User: Here are a target and a nanobody designed against it. How does the starting design sit?

Target, an acyl-CoA thioesterase from Acidobacteriota: MHGYPLVVPIQVRWRDLDPLDHVNNAVFVTYLEYARIRAWQRFLEYSRGSDVPFVVARIAIDYRRPIRLTDEVKVGVRTARVGRRSFTYEYRIEASGELAAEAESVQVLVDHAGGRTVEVPPEMRRALEEMRGDQD

Starting nanobody: DVQLVESGGGVVQPGGSLRLSCVASGYSLSSLTNGWYRQAPGKEREKVAHILPNGEGFYADSAKGRFTISRDESKNTVYLQMNSLRPEDTAAYYCRALDGGRYKSYWGQGTLVTVSS

In silico complex, binder last:
Amino acid sequence: MHGYPLVVPIQVRWRDLDPLDHVNNAVFVTYLEYARIRAWQRFLEYSRGSDVPFVVARIAIDYRRPIRLTDEVKVGVRTARVGRRSFTYEYRIEASGELAAEAESVQVLVDHAGGRTVEVPPEMRRALEEMRGDQD
Amino acid sequence: DVQLVESGGGVVQPGGSLRLSCVASGYSLSSLTNGWYRQAPGKEREKVAHILPNGEGFYADSAKGRFTISRDESKNTVYLQMNSLRPEDTAAYYCRALDGGRYKSYWGQGTLVTVSS
Repeated sequence: MHGYPLVVPIQVRWRDLDPLDHVNNAVFVTYLEYARIRAWQRFLEYSRGSDVPFVVARIAIDYRRPIRLTDEVKVGVRTARVGRRSFTYEYRIEASGELAAEAESVQVLVDHAGGRTVEVPPEMRRALEEMRGDQD
Repeated sequence: DVQLVESGGGVVQPGGSLRLSCVASGYSLSSLTNGWYRQAPGKEREKVAHILPNGEGFYADSAKGRFTISRDESKNTVYLQMNSLRPEDTAAYYCRALDGGRYKSYWGQGTLVTVSS
């Protein structure tokens, strides 16, 4: 998957399907979530939810093609933007080599103890910038 | 409170092996991410590998296939096994602990690795 520094395989399960034998649109969000967790582990070095210093504030998905049980599904993840207190991931979901969906998610940094937003730390900013891929 | 002490550095010929050790105190290895970083003279510090609290390891491209990060929870010690060493691996190697909740790093004093003929 060109332009994406992280590509995560997804196992489509029978229970993911709607009555039309396509992956339910809401399930796409769970594919994004899994890919996002792998990005955090690989680049931000997190493994525990209690250690994650941010919340997902927004997800947007453009559905391009249905996904079927027999499809080979992969999710590409890259950093689109790094703001002062937030960062945006971009996603590409491919089903058997074809574009199935494009998505974005916005993560906002928070101090869980204080319940307020905080700035992206310099080390984290550097790690996020390493994930931009080929989007120039 | 959090302290990291590296050891195992030294001088080795190209193609040789070394195992670095990092003894941690002030926390359990199951609670923070640990990693190995290195810095050659005149260069910026770079990641070599990290190991998550669940034990899964991740590697920089320069280390993949040659280096292995591991840990022994009973000794609260993180290891870096370095095989097939090259002159470009010459650097000071630093152990890091990451407190993910505050995104705060703790560093050891470093151990020197020299790979030369």

Reply: All structures and binding outcomes here are computed predictions, with no assay behind them. Numbering is sequential along each chain, not an antibody scheme.

The binder surrounds the target's loop residue E45, with salt bridges from K47 and R96, hydrogen bonds from T33 and Y37, and packing from L98. In CDR2, H50, L52, E56 and F58 meet the target helix carrying R38, Q41 and R42. In CDR3, Y103 lies against the target's Y46, P121, E123 and M124.

User: What about mutating the binder's S to Y at position 31 in CDR1, with L to Y at 52 and N to Y at 54 in CDR2?

Reply: This candidate is far less likely to bind, by the model, and has no reliable pose. In the baseline, the best design so far, L52 rests on the target's Q41 and E45, while S31 and N54 touch little. The bulky rings may crowd the interface.

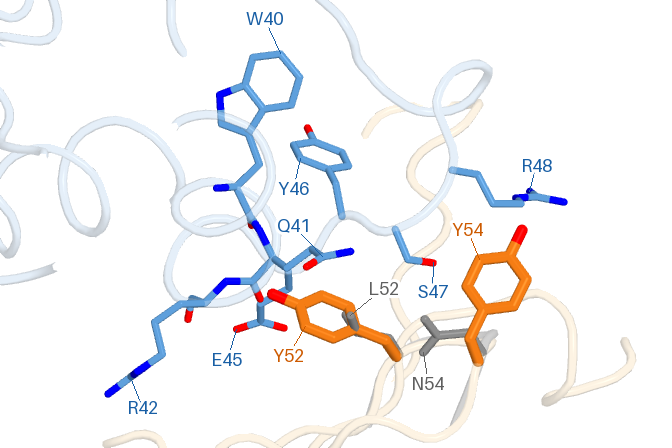
L to Y at 52 and N to Y at 54, overlaid on the baseline pose near target Q41, E45 and S47, with old side chains gray, new ones orange and target residues blue. The close-ups each come from a single predicted structure, whose polar contacts are dashed; the discussion ignores those that don't recur across predictions.

User: And H to K at 50 in CDR2, with R to S at 96 and G to Q at 100 in CDR3?

Reply: They are expected to hurt greatly, leaving the placement uncertain. Baseline H50 hydrogen-bonds to the target's Q41 backbone, and R96 pairs with E45 and E123. Serine cannot form salt bridges, though no single mutation can be blamed.

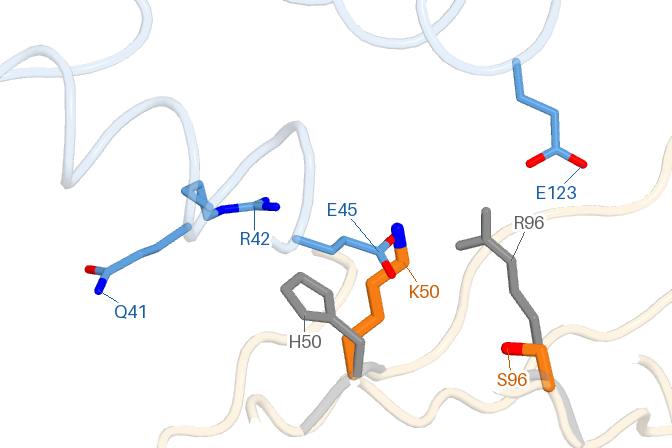
H to K at 50 and R to S at 96, overlaid on the baseline pose near target Q41, E45 and E123.

User: What does Y to N at 103 in CDR3 do?

Reply: It is predicted to be strongly deleterious, with no dependable pose. Tyrosine spans the target's Y46, P121, E123 and M124, and small, polar asparagine probably cannot cover that largely hydrophobic patch.

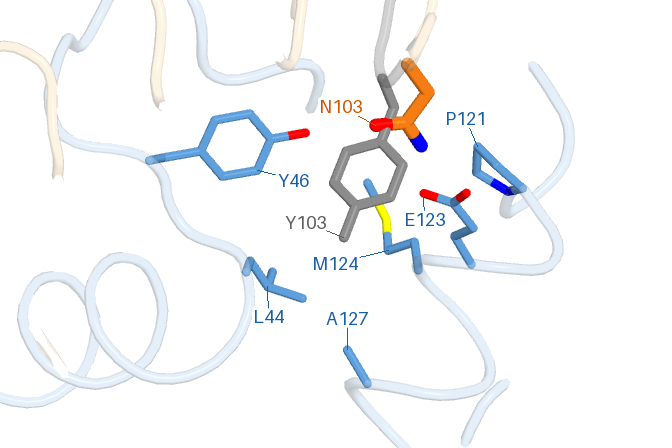
Y to N at 103, overlaid on the baseline pose near target Y46, P121 and M124.

User: How about G to R at 101 in CDR3?

Reply: That is computed to be favorable and joins the baseline. Glycine only grazes the target's D51 and P53, whereas arginine's long side chain reaches H112, which may explain the gain.

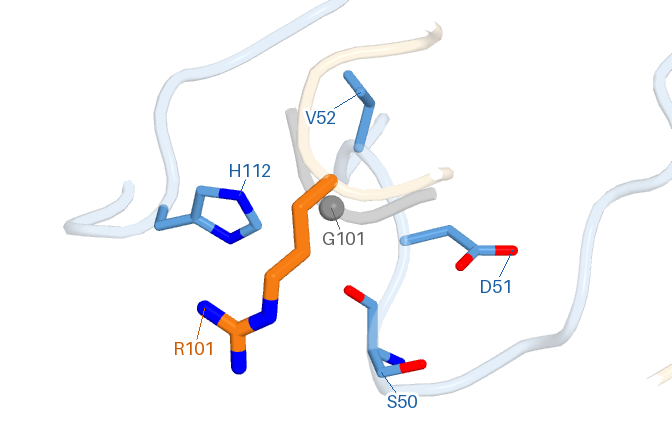
G to R at 101, with target D51 and H112.

User: And F to W at 58 in CDR2?

Reply: It is predicted to be neutral, so the baseline stays. Phenylalanine covers the target's R38, Q41 and R42; tryptophan keeps only R42. Binder Y37, K47 and H50 lose hydrogen bonds while N54 gains one to target S47, perhaps partly compensating.

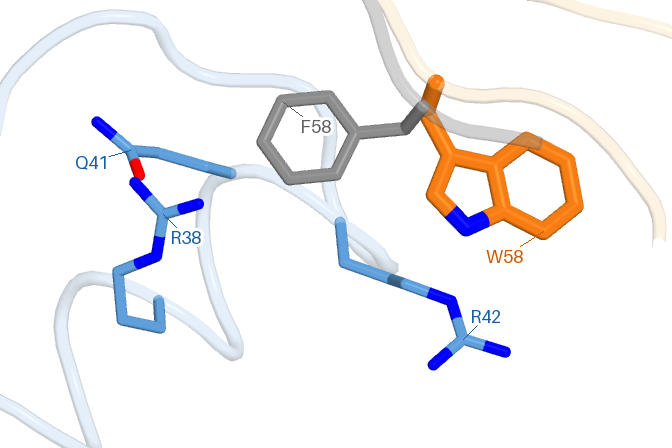
F to W at 58, with target R38, Q41 and R42.

User: What about P to I at 53 and N to D at 54 in CDR2, plus G to V at 100 in CDR3?

Reply: Together they are expected to help, and all are carried forward. Unlike proline, I53 has a backbone NH, and its backbone bonds to the target's S47. V100 packs against target Y46 and D51 and bonds to Y46 through its backbone, while D54 makes no lasting contact. The snugger fit along this loop may outweigh losses elsewhere, including R101's contact with target H112.

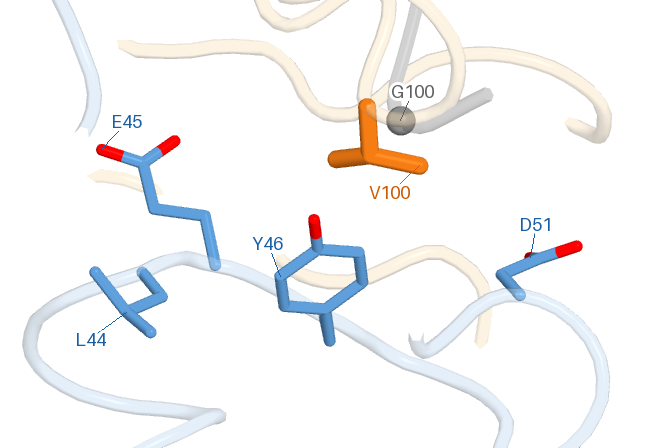
G to V at 100, with target Y46 and D51.

User: Then H to Y at 50 and L to Q at 52 in CDR2, with L to V at 98 in CDR3?

Reply: The set is computed to be highly unfavorable, and no convincing pose emerges. All three baseline residues lie against the target's E45, so changing their size or polarity may spoil the fit around it.

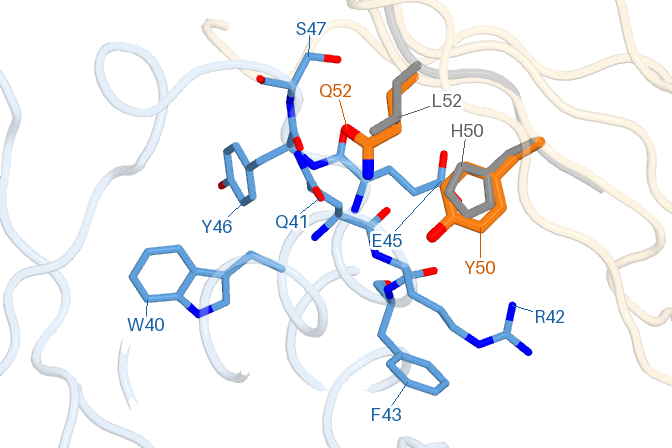
H to Y at 50 and L to Q at 52, overlaid on the baseline pose near target Q41, R42 and E45.

User: And I to V at 53 in CDR2, with V to T at 100 and S to D at 105 in CDR3?

Reply: Binding is much less likely, by the model. V53 keeps its contacts with target S47, but T100 loses the bond to Y46 and the packing on D51. S105's hydrogen bonds to target E123 give way to an acid beside an acid, so repulsion plausibly contributes.

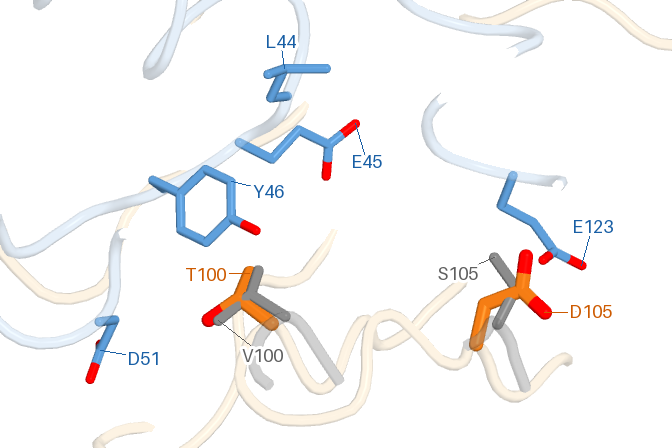
V to T at 100 and S to D at 105, with target Y46 and E123.

User: What about L to W at 32 in CDR1 and G to T at 57 in CDR2?

Reply: The pair is predicted to be beneficial and enters the baseline. Neither position steadily touches the target, before or after. Binder D54 takes over from I53 against target S47, but the contacts do not explain the gain.

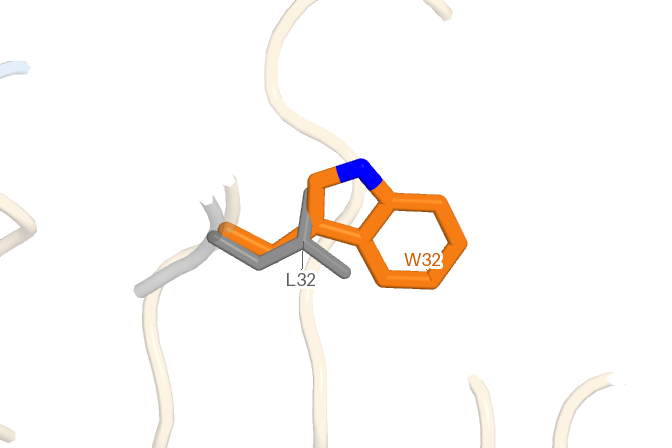
L to W at 32, with no target residue close enough to draw.

User: And K to V at 104 in CDR3?

Reply: It is expected to make little difference and is not kept. Either side chain merely brushes the target's E123, although binder R96 gains a salt bridge to it.

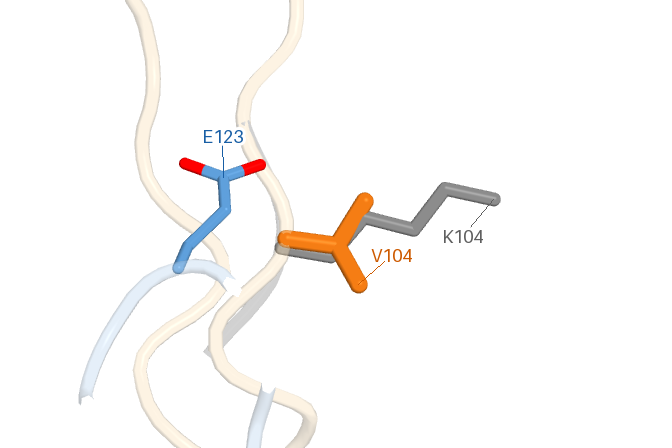
K to V at 104, with target E123.

User: How does L to H at 98 in CDR3 fare?

Reply: It is computed to be unfavorable. Leucine packs against the target's E45, while histidine only skims L44, E45 and E123. The flat, polar ring probably fills this space less well.

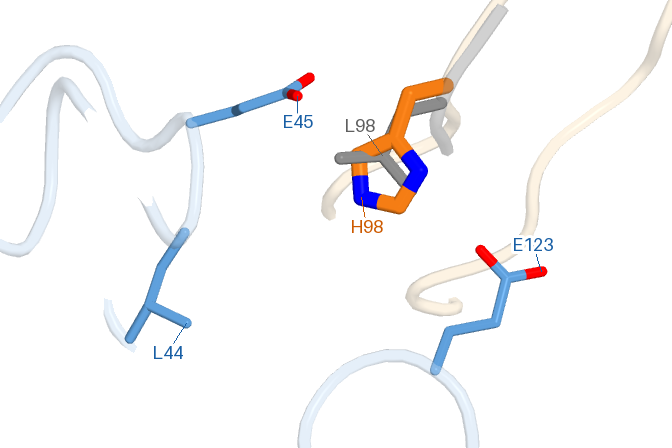
L to H at 98, with target L44, E45 and E123.

User: What about L to M at 98 with S to A at 105, both in CDR3?

Reply: These are expected to hurt. Methionine makes only glancing contact with target E45, and alanine, lacking a hydroxyl, gives up the hydrogen bonding to E123. Either loss could be responsible.

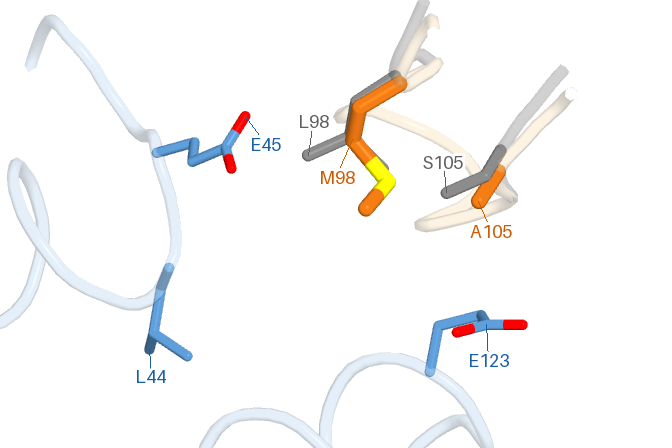
L to M at 98 and S to A at 105, with target E45 and E123.

User: And S to T at 28 and T to A at 33 in CDR1, with K to V at 104 in CDR3?

Reply: The candidate is predicted to be neutral, leaving the baseline in place. Position 28 stays clear of the target, and 104 remains peripheral. A33 loosens threonine's packing on target E45, suggesting that contact is dispensable here.

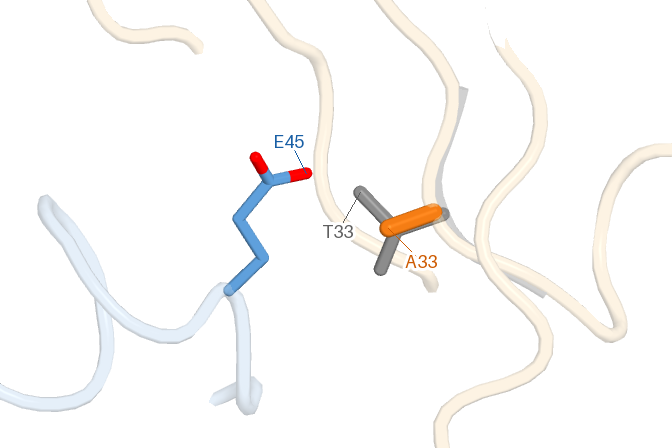
T to A at 33, with target E45.

User: What about D to Y at 54 and F to I at 58 in CDR2, with R to K at 96 in CDR3?

Reply: They are predicted to be severely deleterious, with no trustworthy pose. Baseline D54 touches target S47, F58 covers the helix, and R96 pairs with E45. Isoleucine lacks the flat ring and lysine has less reach, but their effects cannot be separated.

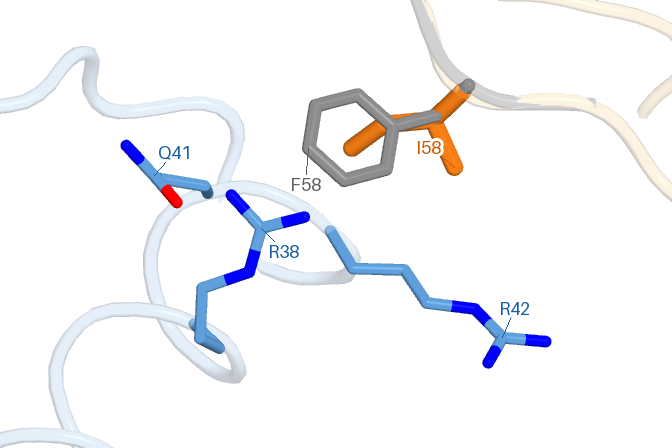
F to I at 58, overlaid on the baseline pose near target R38, Q41 and R42.

User: And F to D at 58 in CDR2, with V to K at 100 and Y to I at 103 in CDR3?

Reply: This candidate is far less likely to bind, by the model, and its position is unresolved. Baseline F58 lies on the target's helix, and V100 and Y103 both meet Y46. Removing the rings and adding charges probably dismantles that packing.

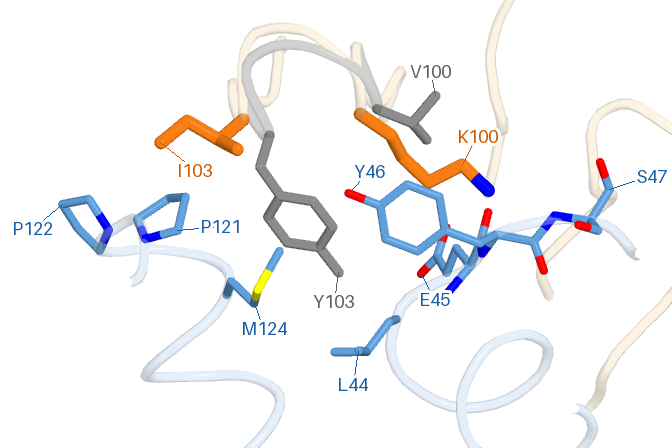
Y to I at 103 and V to K at 100, overlaid on the baseline pose near target Y46, P121 and M124.

User: How about H to F at 50 and I to P at 53 in CDR2, with V to Y at 100 in CDR3?

Reply: They are expected to hurt badly, and no firm pose results. Phenylalanine lacks the ring nitrogens H50 can use to bond to target Q41, and tyrosine may be too large against Y46. I53 scarcely touches target S47, and the starting design accommodates proline there.

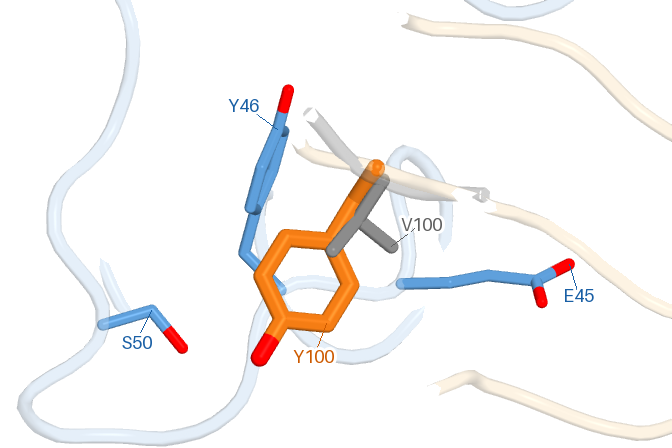
V to Y at 100, overlaid on the baseline pose near target E45 and Y46.

User: Which design comes out best?

Reply: The baseline with W32, I53, D54, T57, V100 and R101. It is far more likely to bind than the start, by the model, and its interface is confidently predicted.

Final nanobody: DVQLVESGGGVVQPGGSLRLSCVASGYSLSSWTNGWYRQAPGKEREKVAHILIDGETFYADSAKGRFTISRDESKNTVYLQMNSLRPEDTAAYYCRALDVRRYKSYWGQGTLVTVSS

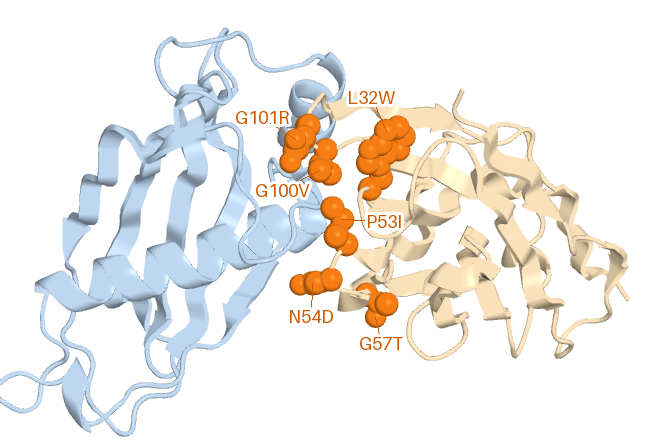
The final complex, with the target pale blue, the binder pale orange and side chains differing from the start as orange spheres.

User: What does this target want from a binder?

Reply: The predictions favor surrounding target E45 with the positive charges of K47 and R96 and the packing of L52 and L98. They favor H50, an aromatic at 58 and acidic E56 along the target's R38 to R42 helix, tyrosine at 103 over P121 and M124, compact valine at 100 against Y46, and serine at 105 bonding to E123. Binder position 104 looks tolerant.

They disfavor asparagine at 103 and histidine at 98. With less certainty, since these mutations come in groups, they also argue against replacing H50 or R96, putting bulk at 52 or 100, and placing an acid beside target E123.